The binder covers a largely hydrophobic stretch of β-strands on U6 snRNA-associated Sm-like protein LSm1 from Salpingoecidae, along with the helices and loops on either side. All structures and outcomes here are predictions, and none comes from an experiment.

The target sequence is: MSLPPTATASLVEEVDKCLICVLRDGRKLIGYLRTVDQFANLVFQDAVERIYVDDYYGDIQQGIVIVRGENVVLLGELDAESAQNSKLTRVSAADILQRKQVQLEERKKSEQEERQRRLTMQREQPDIVDDF

The starting design, a helical minibinder of 63 residues, is: SPGFFHLVYEYFGGSAADLKEALRELREFKKIYGNTPKSKKKFDADEKALKEAIKKAEAAENQ

The two are predicted to dock like this:
Amino acid sequence: MSLPPTATASLVEEVDKCLICVLRDGRKLIGYLRTVDQFANLVFQDAVERIYVDDYYGDIQQGIVIVRGENVVLLGELDAESAQNSKLTRVSAADILQRKQVQLEERKKSEQEERQRRLTMQREQPDIVDDF
Amino acid sequence: SPGFFHLVYEYFGGSAADLKEALRELREFKKIYGNTPKSKKKFDADEKALKEAIKKAEAAENQ
């Protein structure tokens, strides 16, 4: 329902800060928190979706984004010191999207190889067959 | 507050499963941003608090 008063006061202190917000679907949103309502709806301005692949990241412009509190997994301040101490290399939106696609394809291949290895082990040891 | 993400698990709550996903994401951020003693301490504080929240959520769900 509504936020308790201490939660509202704590979130209001974060207004106008640049925050990183991790959503339930795994997206990472970075933007300036402009408003918080009593139901924990958050409005971010100048927001980007940040995509991380290996030691690279890229930002996809989103503009103004409204986030429901129920979809927030983590919320924290992204300060310049923390960003400067990372070893990440910034790349273009197009580049990070391409890198992300390659990463997903590699994971698909790895999952297929693991599935095949399990099938090979099952064939070599038939007495350990799943009872279905 | 002593951590990066102290606001989330106290205000937005969730099931034990949601909090475990939050822990997974926190650990990924620690790899990226936890490269100094100061930042590592902040992430360690978040991880401790989140583990306690998970224990509380699991206890409530088993009742």
């Amino acid at each position: 329902m509504s936020l308790p008063p201490t939660a509202t006061a704590s979130l209001v202190e974060e207004v106008d800060k640049c925050l990183i917000c991790v959503l339930r679907d795994g997206r990472k949103l970075i933007g300036y928190l402009r408003t918080v309502d009593q139901f924990a709806n958050l409005v971010f301005q100048d927001a980007v979706e940040r995509i991380y692949v290996d030691d690279y990241y890229g930002d996809i412009q989103q503009g103004i984004v409204i986030v429901r509190g129920e979809n927030v997994v983590l919320l924290g301040e992204l300060d310049a010191e923390s960003a400067q101490n990372s070893k990440l290399t910034r790349v273009s939106a197009a580049d990070i999207l391409q890198r992300k696609q390659v990463q997903l394809e590699e994971r698909k291949k790895s999952e297929q190889e693991e599935r095949q290895r399990r099938l090979t082990m099952q064939r070599e040891q038939p007495d350990i067959v799943d009872d279905f | 507050s002593p951590g990066f993400f102290h606001l989330v698990y106290e205000y937005f709550g969730g099931s034990a499963a949601d909090l475990k996903e939050a822990l997974r994401e926190l650990r990924e951020f620690k790899k990226i941003y936890g490269n100094t003693p100061k930042s590592k301490k902040k992430f360690d504080a978040d991880e401790k608090a989140l583990k306690e929240a998970i224990k509380k959520a699991e206890a409530a769900e088993n009742q």

At the outset, binder Phe5, Val8 and Phe29 lie against the target's strands, while Phe12 meets target Ala40 and Gly69. Binder Asp18 and Glu25 form salt bridges with target Arg24 and Lys28, and binder Tyr33 hydrogen-bonds to target Tyr52. Every substitution is in the binder, and each trial is compared with the parent, the best design so far.

What does p.Phe4Leu do in the binder's opening loop? Predicted binding is about the same, so the parent stays. Phe4 only grazes target Leu75, Gly76, Glu77 and Ser82, whereas Leu4 makes a main-chain hydrogen bond with target Glu77. The aromatic ring appears dispensable.

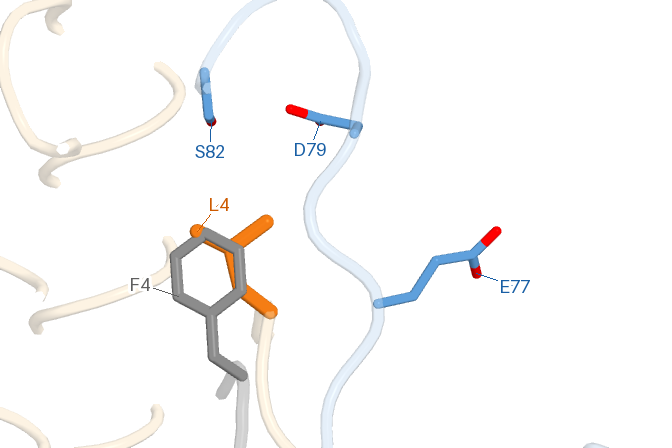
Close-up of p.Phe4Leu, with the old side chain gray, the new one orange, and target Glu77, Asp79 and Ser82 blue. Here and below, any dashes link polar atoms that lie close in one sampled model; the description keeps to bonds found in a majority of the models.

What if p.Phe4Leu comes with p.Tyr33Phe, in helix 2? Predicted binding is weaker, and the pair is dropped. Leu4 behaves as before. Phe33 keeps tyrosine's contacts with target Leu78, Ala83 and Ser86 and adds Ser82, but has no hydroxyl to bond with target Tyr52. Since p.Phe4Leu alone is neutral, the likely cost is a polar contact lost without replacement.

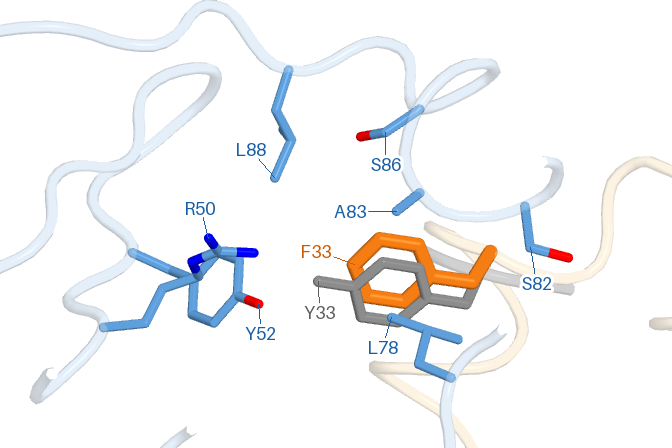
The p.Tyr33Phe site, with target Tyr52, Leu78, Ala83 and Ser86.

How do p.Tyr11Pro and p.Phe12Leu in helix 1 fare with p.Glu25Gln in helix 2? They leave predicted binding level and are not kept. Pro11 gives up target Ala7 and merely brushes Leu3, Leu12 trades target Ala40 for Val72, and uncharged Gln25 loses the bridge to target Lys28. Gains elsewhere, including a salt bridge from binder Lys42 to target Asp79, may compensate.

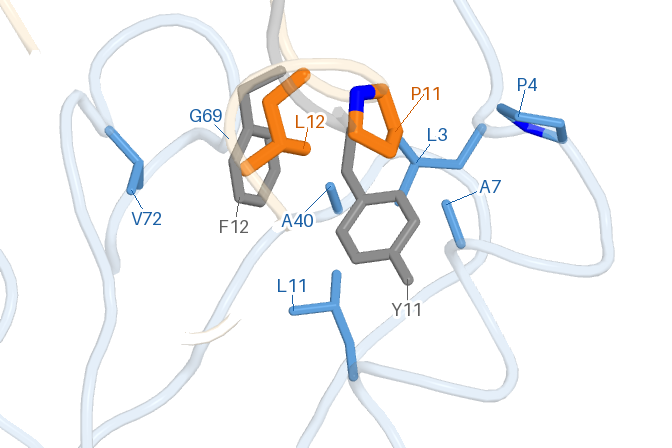
Substitutions p.Phe12Leu and p.Tyr11Pro, with target Leu3, Ala7, Ala40 and Val72.

Does p.Tyr33Leu alone make a difference? Predicted binding hardly moves, and tyrosine stays. Leu33 loses the hydrogen bond to target Tyr52 but rests against that ring and Leu78, and its backbone bonds to target Asn85. Binder Glu21 gains a bridge to target Arg24 as Glu25 loses its own. These exchanges may roughly cancel.

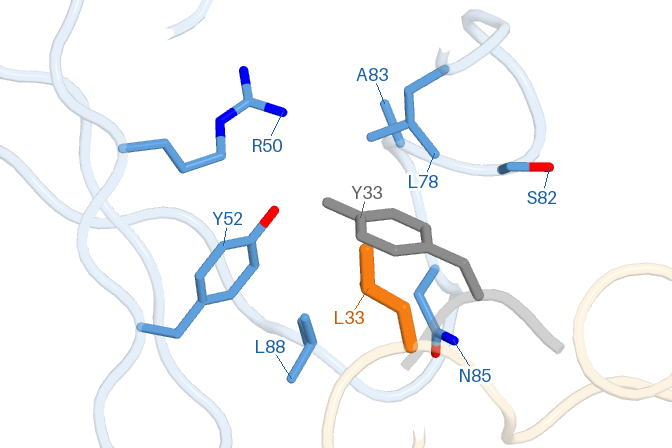
The p.Tyr33Leu site, with target Tyr52, Leu78 and Asn85.

What follows from p.Phe5Val in the opening loop plus p.Phe12Ile? Predicted binding is essentially unchanged, and neither is retained. Phe5 spans target Ile20, Leu74, Leu75 and Gly76, of which the smaller valine keeps only Leu74. Ile12 holds target Gly69 but loses Ala40. New contacts, such as binder Phe29 with target Leu74, may offset the missing rings.

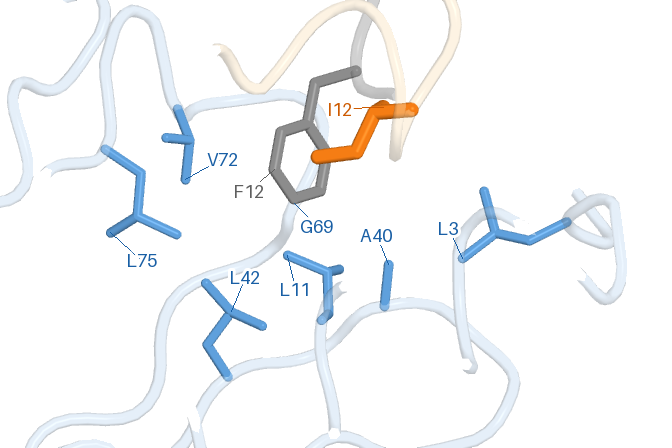
Substitution p.Phe12Ile, with target Ala40 and Gly69.

What does p.Val8Leu do in helix 1? Predicted binding is stronger, and this design becomes the parent. Valine touches target Val72 and Leu75; leucine keeps Leu75, while binder Phe43 gains target Leu78. The contacts offer no clear explanation, though leucine's longer reach and greater preference for helices could help seat this segment.

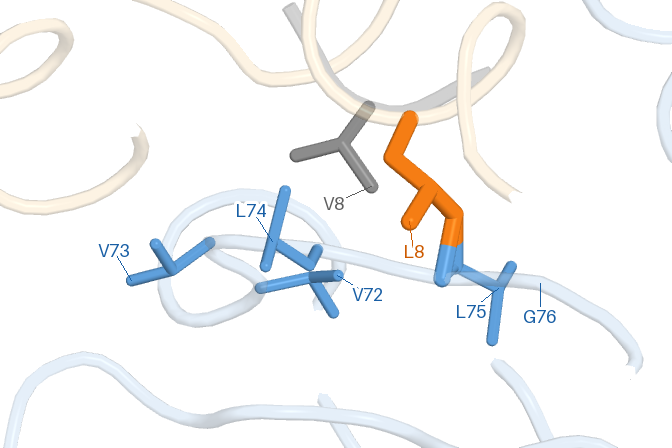
The p.Val8Leu site, with target Val72 and Leu75.

What happens with p.Glu25Leu and p.Ile32Arg in helix 2 and p.Asn35Ala in the following loop? Predicted binding is far weaker, and the set is discarded. In the parent, Glu25 pairs with target Lys28, Ile32 lies against target Tyr52 and Leu88, and Asn35 bonds to the backbone of target Asn85. Each replacement removes the matching chemistry, but the variant cannot be placed reliably on the target, and no single cause can be assigned.

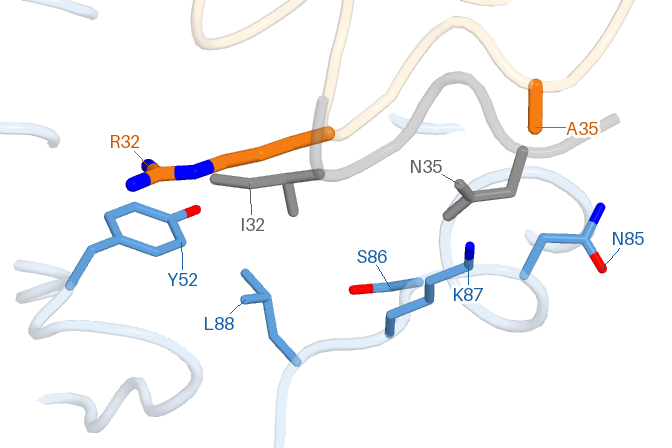
Substitutions p.Ile32Arg and p.Asn35Ala, with target Tyr52, Asn85 and Leu88.

How does helix 2 take p.Phe29Leu? Predicted binding holds steady, and the parent is unchanged. Phenylalanine covers target Ile20, Val22, Lys28 and Tyr52, while leucine only skims Ile20, Val22 and Leu74. Binder Tyr33 gains a hydrogen bond to target Arg50 and packing against Tyr52, perhaps making up for the smaller side chain.

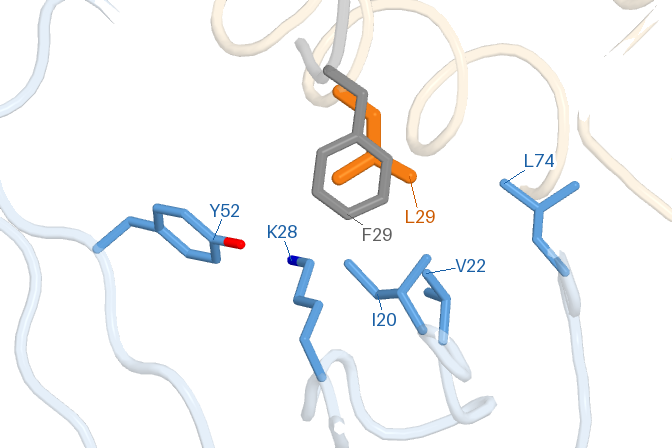
The p.Phe29Leu site, with target Ile20, Val22, Lys28 and Tyr52.

What comes of combining p.Phe12Leu, p.Asp18Ala in helix 2 and the loop substitution p.Thr36Ser? The result is weaker predicted binding, so none is kept. Leu12 lets go of target Ala40 and Gly69, Ala18 has no charge to pair with target Arg24, and Ser36 retains only a faint touch on target Asn85. Any of these losses could contribute.

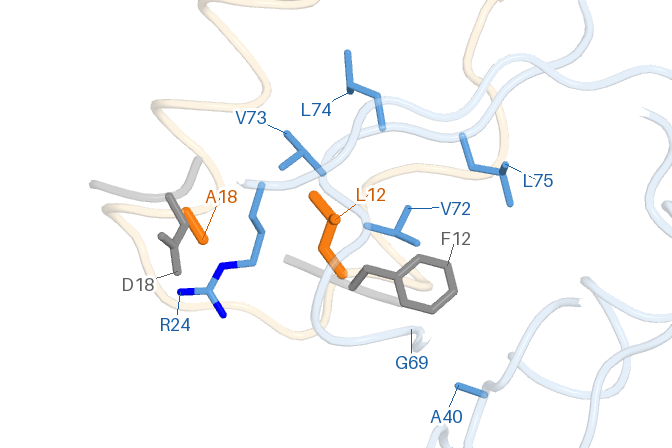
Substitutions p.Phe12Leu and p.Asp18Ala, with target Arg24, Ala40 and Gly69.

And p.Glu25Lys together with p.Tyr33Phe? Predicted binding is weaker, and the parent stands. Reversing the charge at position 25 removes the bridge to target Lys28 and loosens contact with Val22. Phe33 touches target Tyr52 without a hydrogen bond, and binder Phe29 and Ile32 both lose that residue. The result echoes the earlier Phe33 variant, although the charge reversal may share the blame.

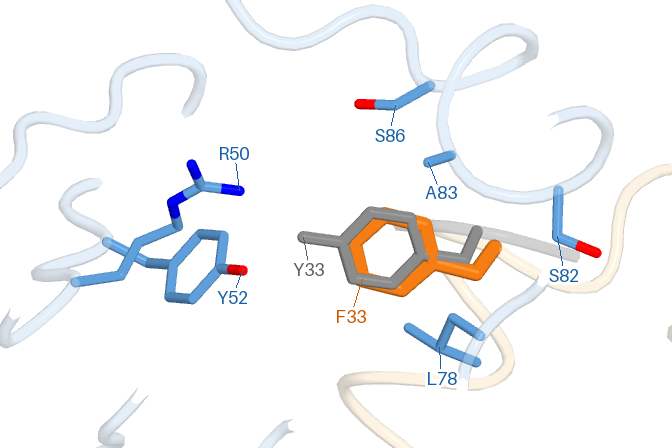
Substitution p.Tyr33Phe, with target Arg50, Tyr52 and Leu78.

What does p.Phe12Leu do by itself? It makes predicted binding weaker, so phenylalanine stays. Leucine keeps target Gly69 and picks up Leu3 and Val72 but loses Ala40, and binder Phe43 leaves target Leu78. The ring may fill this site better. That benefit seems to depend on context, since leucine and isoleucine are tolerated in the combinations made on the Val8 parent.

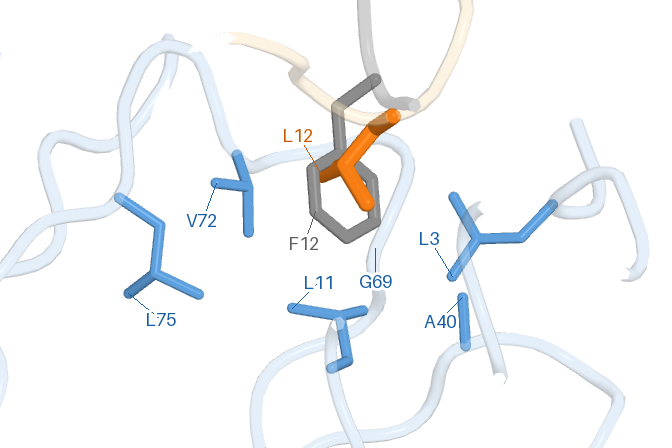
The p.Phe12Leu site, with target Leu3, Ala40, Gly69 and Val72.

Where do p.Phe4Lys, p.Tyr33Ile and p.Asn35Gln lead? To far weaker predicted binding, and all are dropped. Position 4 exchanges target Leu78 for salt bridges to Glu13 and Glu14 and a main-chain bond to Glu77. Ile33 replaces tyrosine's network with just a backbone bond to target Ser82, Gln35 loses target Asn85, and the binder shifts. The new charge pairs apparently cannot repay the wider disruption.

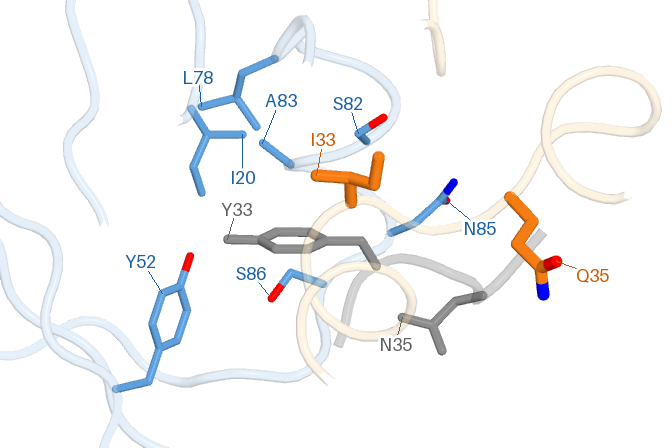
Substitutions p.Tyr33Ile and p.Asn35Gln, with target Tyr52, Ser82 and Asn85.

What about p.Phe4Leu with p.Tyr9Leu in helix 1? Predicted binding is stronger, and both pass into the new parent. Tyr9 has no stable partner, whereas Leu9 settles against target Arg24 and Val73. Leu4 gives up target Leu78 for glancing contacts, binder His6 gains target Leu75, and binder Asn35 moves its hydrogen bond to target Ser82. The nonpolar packing of Leu9 is a plausible contributor, but it is not tested alone.

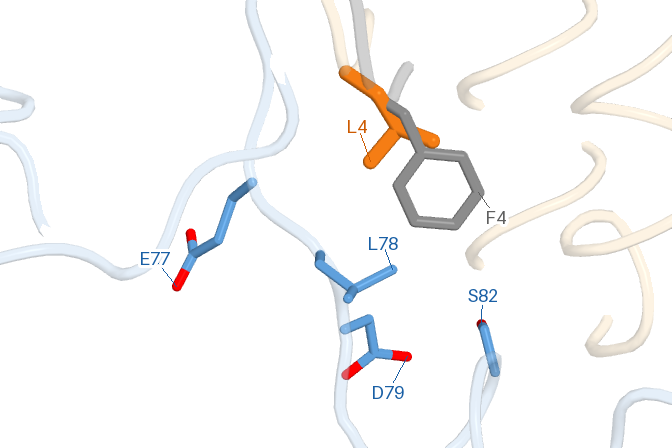
Substitution p.Phe4Leu, with target Glu77, Leu78 and Ser82.

How does this parent respond to p.Phe12Pro, p.Phe29Leu and, in helix 3, p.Ser39Thr? Predicted binding becomes weaker, and the set is left behind. Phe12 here contacts target Met1, Leu3, Ala40, Gly69 and Glu70; proline loses them all and may distort its helix. Leu29 keeps only target Ile20, and Thr39 swaps a hydrogen bond to target Ser82 for packing against Glu81 and Ser82. The binder also shifts, its His6 losing target Ser10, Leu11 and Glu14.

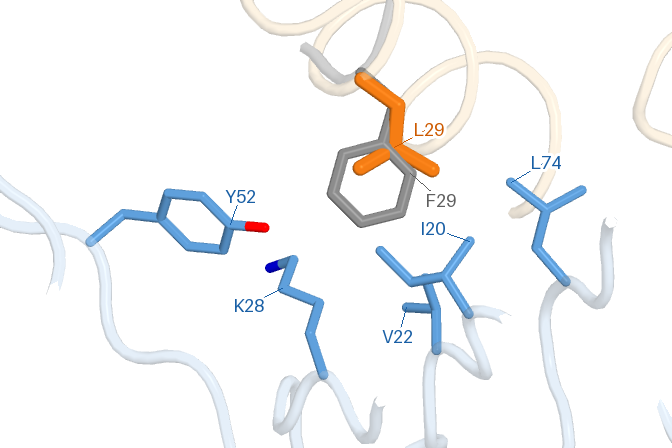
Substitution p.Phe29Leu, with target Ile20, Val22 and Tyr52.

What is the effect of p.Leu7Ser in the opening loop with p.Lys55Arg in helix 3? Weaker predicted binding rules the pair out. Leu7 lightly touches target Val73 and Leu74, while Ser7 bonds to the Val73 backbone. Position 55 has no lasting target contact either way. Binder His6 loses target Ser10, Leu11 and its hydrogen bond to Glu14, which may outweigh the new bond.

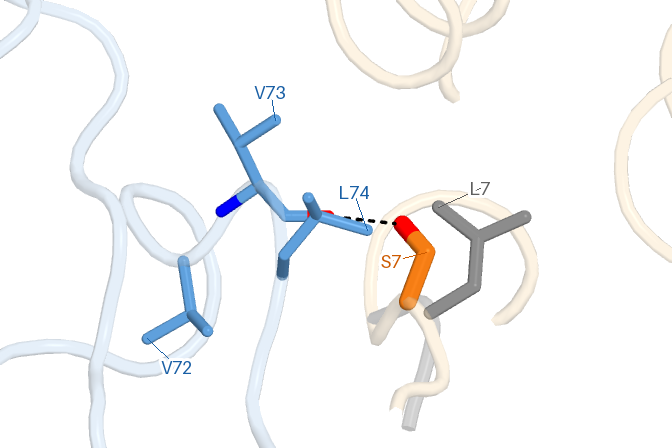
The p.Leu7Ser site, with target Val72, Val73 and Leu74.

Do the loop substitutions p.Pro2Asn and p.Gly14Ala, with p.Ala45Val in helix 3, change anything? Predicted binding is much the same, and the parent remains. Positions 2 and 45 make no consistent target contact, and position 14 only grazes target Arg24 before and after. A neutral outcome fits such peripheral sites.

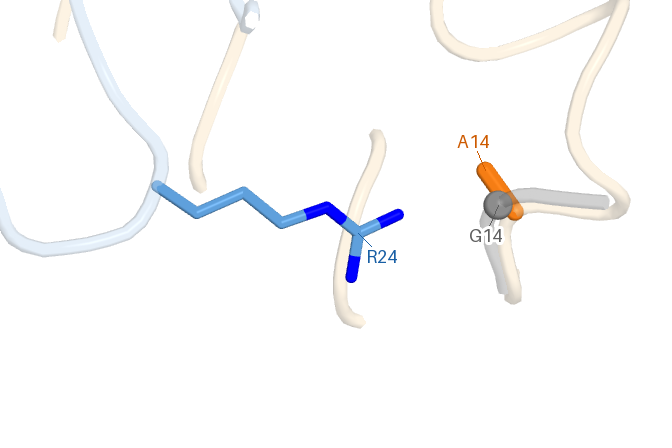
Substitution p.Gly14Ala, with target Arg24.

What results from p.Phe29Leu and p.Thr36Ser with p.Phe43Tyr in helix 3? Predicted binding is stronger, and all three are carried forward. Leu29 again sits more loosely on the strands, while binder Tyr33 gains a bond to target Arg50 and packing against Tyr52. Ser36 releases target Glu81, binder Asn35 returns its bond to target Asn85, and position 43 has no stable target contact. Since p.Phe29Leu alone gives the same Tyr33 gains on an earlier parent without benefit, the contacts do not settle the cause.

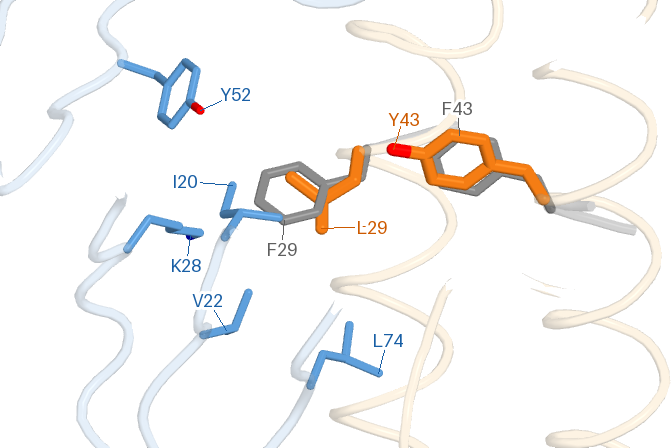
Substitutions p.Phe29Leu and p.Phe43Tyr, with target Ile20, Val22, Tyr52 and Leu74.

How does p.Leu8Phe fare in helix 1? It gives weaker predicted binding, so leucine stays. Leu8 now touches target Leu11 and Val72; phenylalanine keeps both and adds Leu42, Gly69 and Leu75, but binder Phe12 loses target Leu3. The bulkier ring may crowd its neighbour, a reminder that wider contact need not mean a better fit.

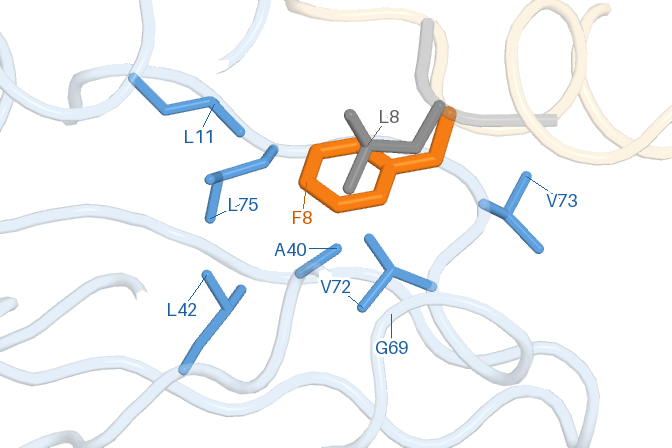
The p.Leu8Phe site, with target Leu11, Leu42, Val72 and Leu75.

What does p.Ser39Thr do alone in helix 3? Predicted binding is about equal, and serine is retained. Either side chain just brushes target Ser82, so the added methyl group seems to matter little, even though binder Asn35 gains packing against target Asn85.

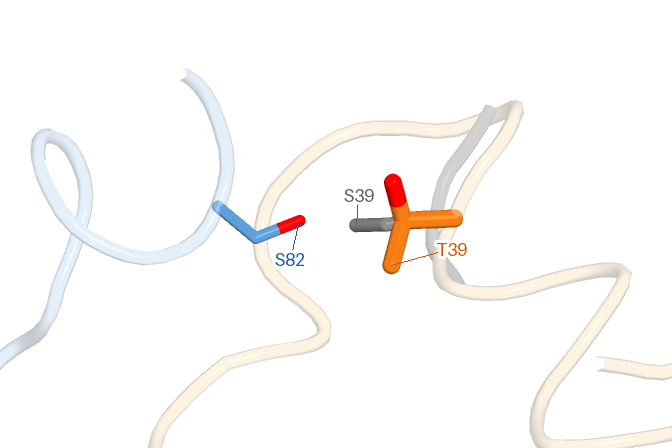
Substitution p.Ser39Thr, with target Ser82.

The best design overall carries p.Phe4Leu, p.Val8Leu, p.Tyr9Leu, p.Phe29Leu, p.Thr36Ser and p.Phe43Tyr. Its predicted binding is far stronger than that of the start, and its interface is modelled with confidence.

Its sequence is: SPGLFHLLLEYFGGSAADLKEALRELRELKKIYGNSPKSKKKYDADEKALKEAIKKAEAAENQ

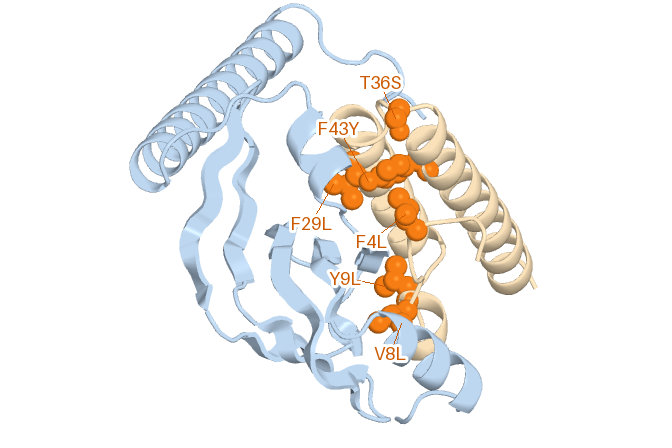
The whole final complex, with the target pale blue, the binder pale orange and side chains that differ from the start as orange spheres.

Against this target, the predictions favor a hydrophobic face of well-matched side chains: binder Leu8 against target Leu11 and Val72, Leu9 against target Val73, and Phe12 at target Ala40 and Gly69. Position 8 gives the clearest lesson in size, with leucine ahead of both valine and phenylalanine. Binder Phe5 and Leu26 cover target Leu74, though the ring at 5 can be spared in one combination, and position 29 needs no ring.

Around that face, they favor polar partners. Binder Tyr33 bonds to target Arg50 and Tyr52, flanked by nonpolar Ile32 and by Asn35 on the backbone of target Asn85. Binder His6 bonds to target Glu14 and the Leu75 backbone, and acidic Asp18 and Glu25 meet target Arg24 and Lys28, although these pairings are not tested singly. The predictions argue against phenylalanine at 8 or 33, a smaller residue at 12 alongside Leu8, and combinations that dislodge His6, remove salt bridges without compensation, or replace Asn35 together with Ile32 or Tyr33.